# Recognition of a bacterial DUF3630 protein by a helical minibinder

The target is a bacterial protein of the DUF3630 family, possibly a single domain of it. The site spans a helix, the strands beside it and nearby loops.

Target sequence: MISLDFLHGKITYDEFSSLQNLSAEHQLQNLKEDMLQVEYPSGFLLDVGWYPSFDIEGCFQVKIIKDFDWDSPTLSLTSKSIESICSLLDLAQNKINEELKKQNNR

Starting binder, 87 residues: LSFQELKNVYEDAKEMYEDIKNADIKTESMKEHAIMQLKNFIYADELVIEALEKSKERNSPETQQLIKELEELKKQMKELLEEVENL

All structures and binding effects described here are computed predictions, not experimental measurements. Each trial mutates the best design so far, called the template, and is compared with it. Target residues are labelled as such; all others belong to the binder.

## The target's helix and neighboring strand

Trial 1 makes Glu5→Ala in the binder's first helix, where the glutamate only grazes target Ser87. The variant ranks worse. It has no reliable bound pose, which so faint a contact does not explain.

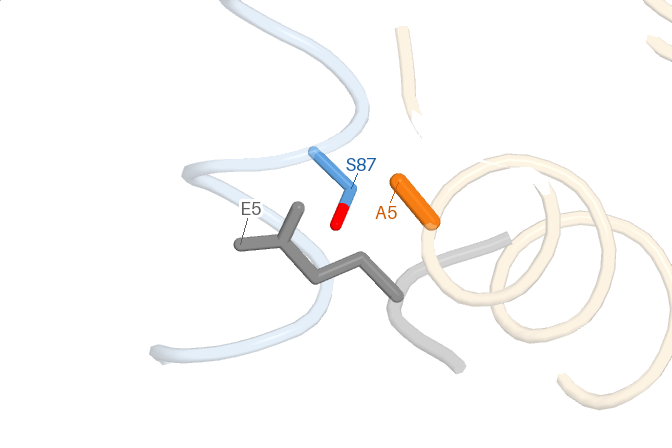
Glu5→Ala beside target Ser87, with the old side chain gray, the new one orange and target residues blue. Here and below, any dashes link polar atoms that lie close in one sampled model; the text counts only contacts that most of the models share.

Trial 2 makes Tyr43→Ala in the second helix, removing a ring that rests on target strand residues Leu75 and Leu77. Predicted binding is improved, and this variant becomes the template. Ala43 hardly reaches the strand, but Val9 gains contact with target Leu88, suggesting that less bulk lets the binder settle closer.

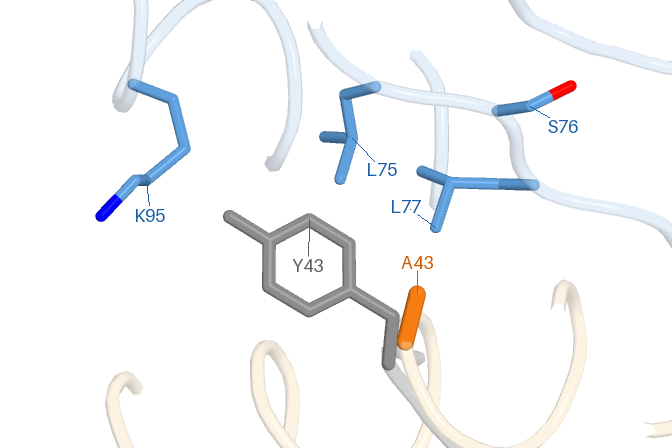
Tyr43→Ala with target Leu75, Ser76, Leu77 and Lys95.

## The serine patch and adjoining leucines

Trial 3 combines Asp12→Ser and Ala51→Glu. Asp12, in the first helix, hydrogen-bonds to target Ser81 and Ser84, while Ala51, in the second, brushes target Leu91. Predicted affinity decreases sharply, and no dependable pose emerges. Losing a carboxylate that accepts bonds from serines could be responsible, as could placing a charge beside leucine.

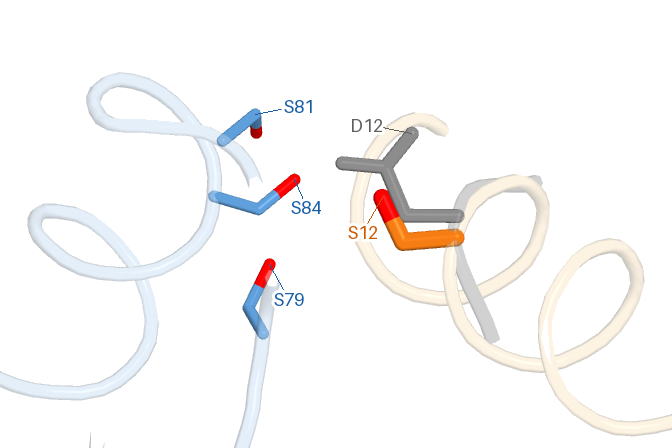
Asp12→Ser, laid onto the template's pose, with target Ser79, Ser81 and Ser84.

Trial 4 pairs Val9→Thr with Phe41→Tyr. The first-helix valine lies against target Ser84 and Leu88, and the second-helix phenylalanine against target Thr78. The pair is computed to be strongly unfavorable, leaving the pose uncertain. Each mutation introduces a hydroxyl that may be costly to bury.

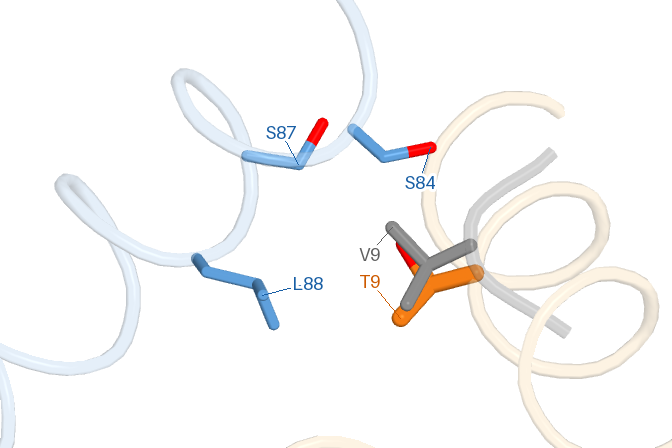
Val9→Thr with target Ser84, Ser87 and Leu88.

In trial 5, Asp12→Arg alone replaces the hydrogen-bond partner of target Ser81 and Ser84. It ranks far worse, with no reliable placement. A long, positive side chain probably cannot substitute for a compact acceptor.

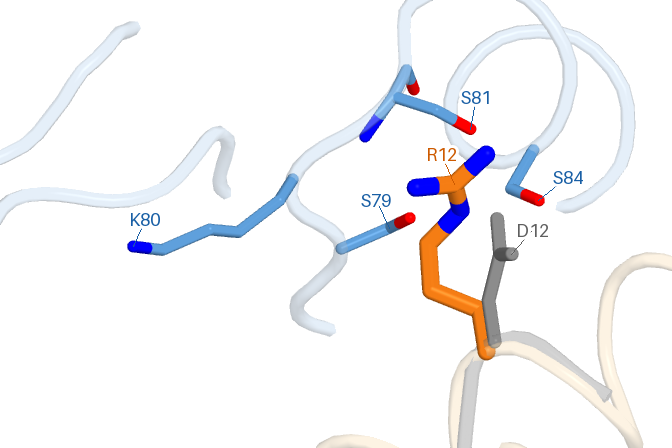
Asp12→Arg, laid onto the template's pose, with target Ser79, Lys80, Ser81 and Ser84.

Trial 6, Asn8→Tyr, changes a first-helix residue that hydrogen-bonds to target Glu83. Predicted binding is essentially unchanged, and the template keeps Asn8. The tyrosine leans on the same glutamate, and Met36 gains contact with target Gln61, so added packing may offset the lost bond.

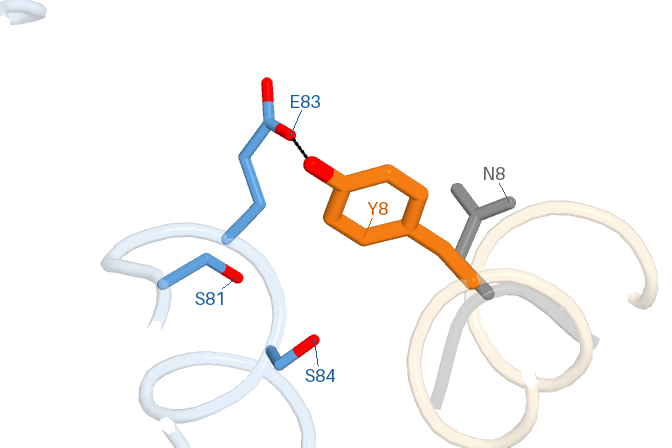
Asn8→Tyr with target Ser81, Glu83 and Ser84.

Trial 7 joins Asp12→Thr, at the target's serines, to Ala44→Leu, where the second helix meets target Leu88. The combination is predicted to be very harmful and yields no trustworthy pose. Threonine may fail to reproduce the aspartate's bonds, or leucine may overfill a space suited to a methyl group.

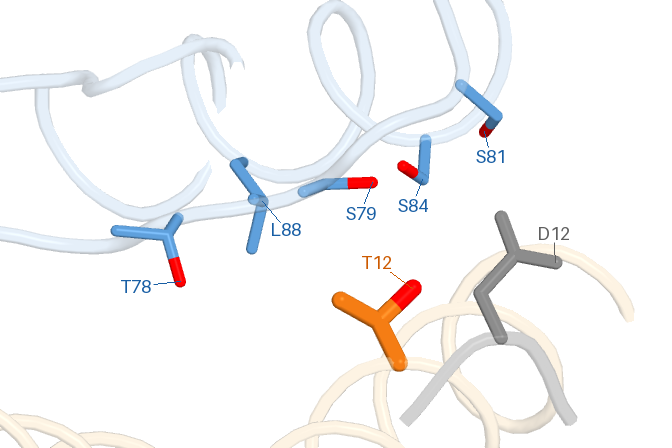
Asp12→Thr with target Thr78, Ser79, Ser81, Ser84 and Leu88.

Trial 8 makes Leu6→Ile in the first helix, against target Leu91. Predicted affinity decreases greatly, and the binder cannot be placed with confidence. As the two residues are isomers, shape is the likely cause: branching next to the backbone may disturb the helix or its packing.

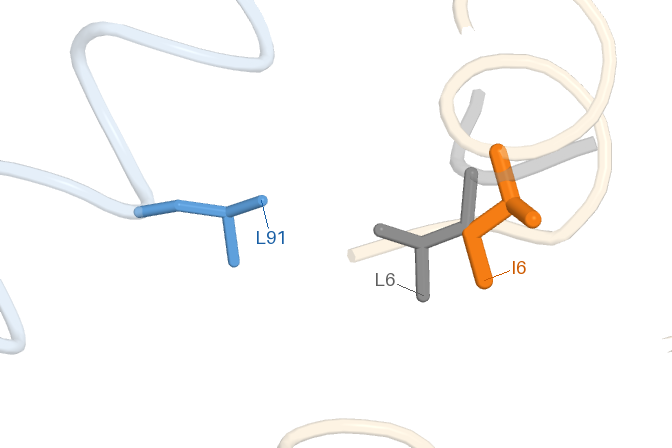
Leu6→Ile with target Leu91.

## The proline-bearing loop

Trial 9 combines Glu5→Ala with His33→Phe. Glu5 skims target Ser87, and His33, in the second helix, has no steady target partner. The pair is computed to be favorable, and both mutations enter the template. Ala5 remains marginal, while Phe33 rests on target Pro52, whose ring suits an aromatic neighbor. Since Glu5→Ala alone ranks worse in trial 1, Phe33 is the likelier contributor, although it is not tested separately.

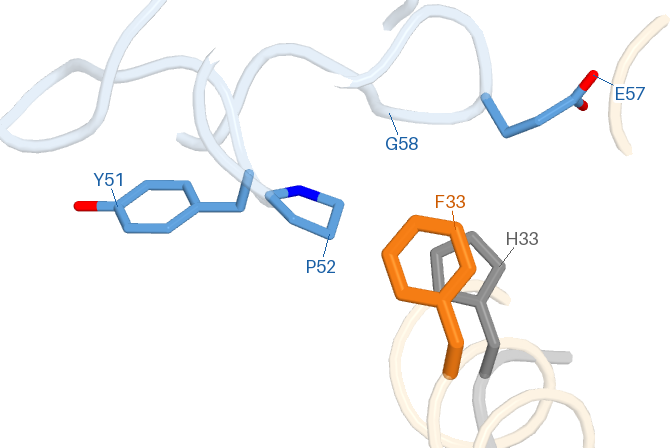
His33→Phe with target Tyr51, Pro52, Glu57 and Gly58.

## The leucine patch and its polar borders

Trial 10 makes Val48→Ala at a second-helix position that lightly touches target Leu91. The variant ranks far worse. Alanine keeps the same faint contact, so the interface offers no explanation; packing within the binder may suffer.

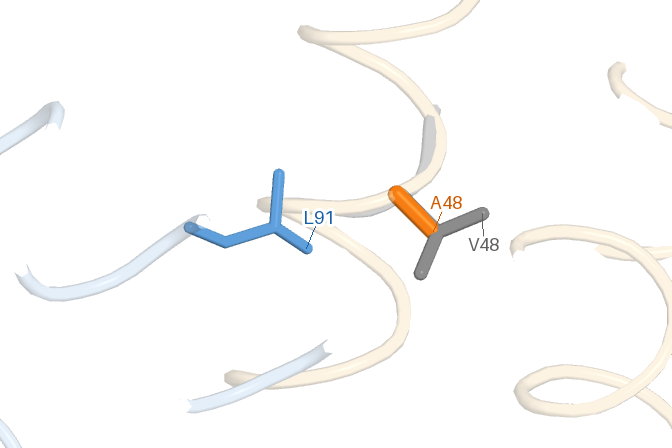
Val48→Ala with target Leu91.

Trial 11 makes Met36→Ser and Ala43→Leu in the second helix. Met36 lies on target Gln61, while Ala43 just reaches target Leu75, Ser76 and Leu77. Predicted binding is greatly reduced. Leu43 meets target Leu75, but Ser36 has no steady partner, and Val9, Phe33 and Asn40 lose contact with target Ser84, Pro52 and Leu77, respectively. Renewed bulk at position 43 may pry the surfaces apart, though losing methionine could also matter.

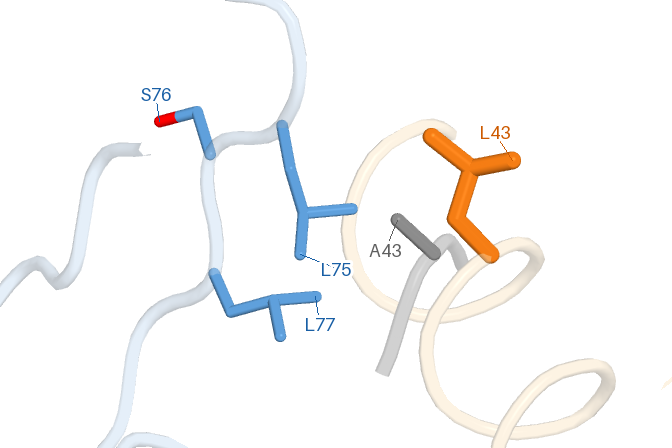
Ala43→Leu with target Leu75, Ser76 and Leu77.

In trial 12, Ala43→Leu, facing that same strand, accompanies Leu47→Val. Leu47, one helical turn along, nestles among target Leu77, Leu91 and Lys95. This pair is computed to be highly unfavorable, with no dependable pose. Valine may be too short to bridge the target's strand and helix, and Leu43 may add crowding.

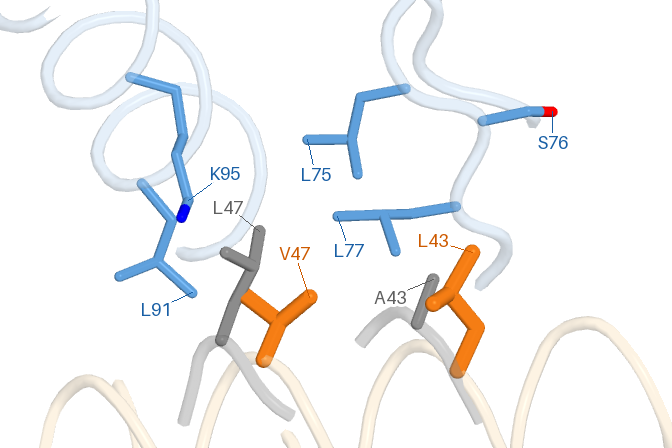
Leu47→Val and Ala43→Leu with target Leu75, Ser76, Leu77, Leu91 and Lys95.

Trial 13 introduces Leu6→His and Leu47→Lys. In this template Leu6 only brushes target Leu91, whereas Leu47 sits against the target's leucines and Lys95. Predicted affinity decreases steeply, and the pose is unresolved. Both mutations bring polar groups toward a nonpolar surface, and target Lys95 may repel the new lysine.

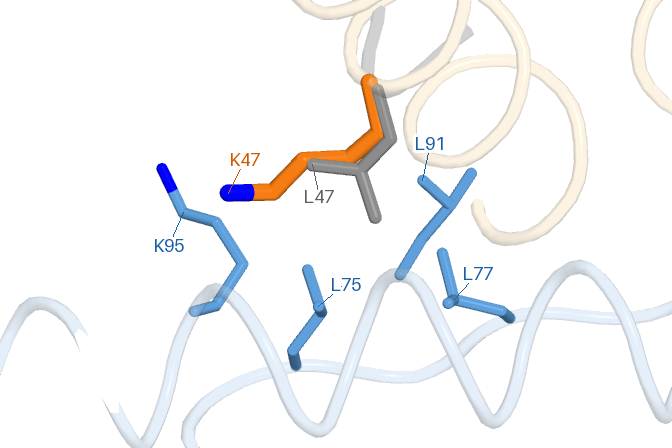
Leu47→Lys, laid onto the template's pose, with target Leu75, Leu77, Leu91 and Lys95.

Trial 14 makes Leu1→Gln and Glu50→Gln. The terminal Leu1 covers target Ser87, Asp90 and Leu91; Glu50, in the second helix, forms a salt bridge with target Lys95 but lies near the like charge of target Glu98. The variant ranks worse. Gln1 touches target Asp90 and Leu91 and hydrogen-bonds to the former, while Gln50 has no lasting contact. The new bond apparently does not repay the lost salt bridge, the lost hydrophobic cover, or both.

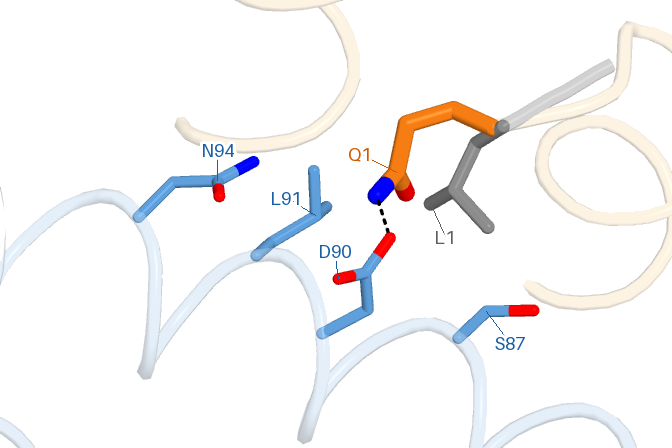
Leu1→Gln with target Ser87, Asp90, Leu91 and Asn94.

Trial 15 makes Asp12→Ile, where the aspartate now hydrogen-bonds to target Ser79, Ser81 and Ser84. Predicted binding is reduced. Ile12 lies against target Ser84 and Leu88 in a shifted pose. Leu1 moves from target Ser87 to target Asn94, Asn8 and Val9 engage target Ser87, and Val9 and Met16 lose target Ser84 and Lys80, respectively. The new contacts seem to compensate only partly for the aspartate's bonds.

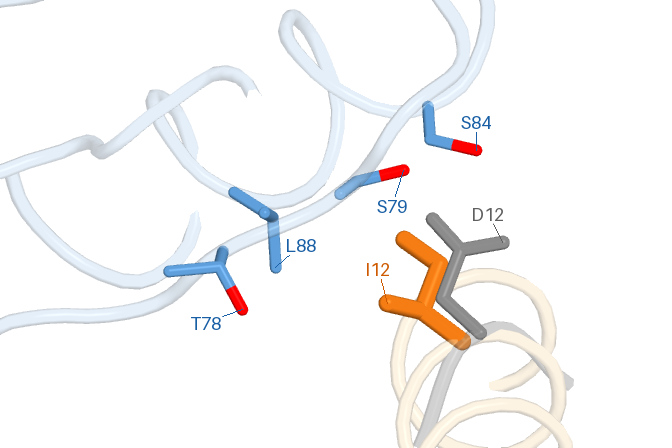
Asp12→Ile, with the old binder laid onto the new pose, beside target Thr78, Ser79, Ser84 and Leu88.

Trial 16, Leu47→Asn, changes only the residue lodged among target Leu77, Leu91 and Lys95. It is predicted to be severely harmful, and no reliable complex results. Asparagine is branched much like leucine but polar, which suggests that this position needs a hydrophobic side chain.

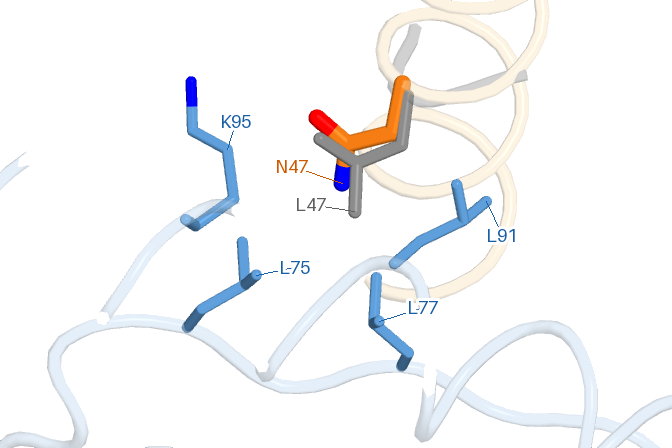
Leu47→Asn, laid onto the template's pose, with target Leu75, Leu77, Leu91 and Lys95.

## The strand edge and lysine-bearing loop

Trial 17 makes Phe41→Leu, replacing a ring that now lies over target Thr78 and Ser79. Predicted affinity increases greatly, and the mutation joins the template. Leu41 scarcely touches target Thr78, but Met16 of the first helix gains contact with both target residues. The smaller side chain plausibly makes room for the flexible methionine.

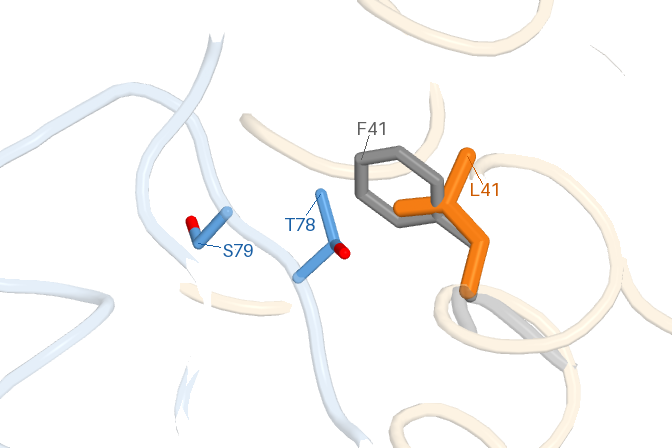
Phe41→Leu with target Thr78 and Ser79.

Trial 18 combines Ala5→Glu and Asp19→Phe in the first helix. Ala5 grazes target Ser87, and Asp19 forms a salt bridge with target Lys80. The pair is computed to be unfavorable. Glu5 remains marginal and Phe19 finds no steady partner, making the lost salt bridge the likelier cause, though the mutations are not separated.

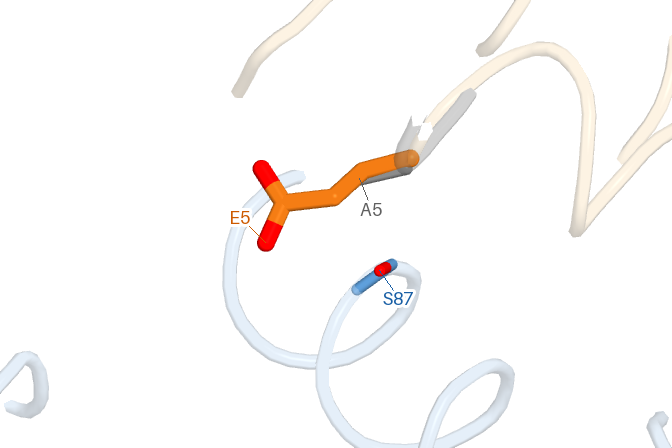
Ala5→Glu with target Ser87.

## The whole interface

The best design is that of trial 17, which carries Glu5→Ala, His33→Phe, Phe41→Leu and Tyr43→Ala and ranks far better than the start.

Final sequence: LSFQALKNVYEDAKEMYEDIKNADIKTESMKEFAIMQLKNLIAADELVIEALEKSKERNSPETQQLIKELEELKKQMKELLEEVENL

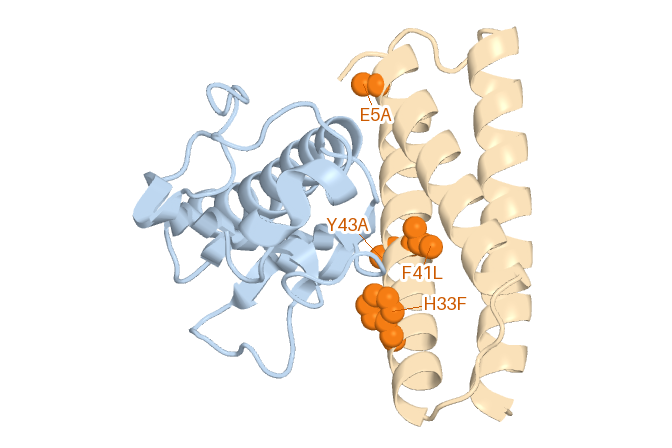
The final complex, with the target pale blue, the binder pale orange and side chains that differ from the start as orange spheres.

The predictions favor a closely fitted hydrophobic center: Leu47 against target Leu77 and Leu91, Val9 and Ala44 against target Leu88, and Leu1 on the target's helix. They also favor keeping Leu6 and Val48, despite their limited contact with the target.

Around this center, the preferred design places Asp12 among the target's serines, where no tested replacement ranks as well. Asn8 and Asn40 hydrogen-bond to target Glu83 and Thr78, respectively. Modelled salt bridges join Glu15 and Asp19 to target Lys80, Glu50 to target Lys95, and Lys54 to target Glu98, though none is tested alone.

Along the target's strands, the predictions favor modest side chains, Ala43 and Leu41, with Met16 and Met36 supplying nearby packing and the aromatic Phe33 meeting target Tyr51 and Pro52. They argue against aromatic bulk at positions 41 and 43, polar residues at position 47, isoleucine at position 6 and loss of the carboxylate at position 12.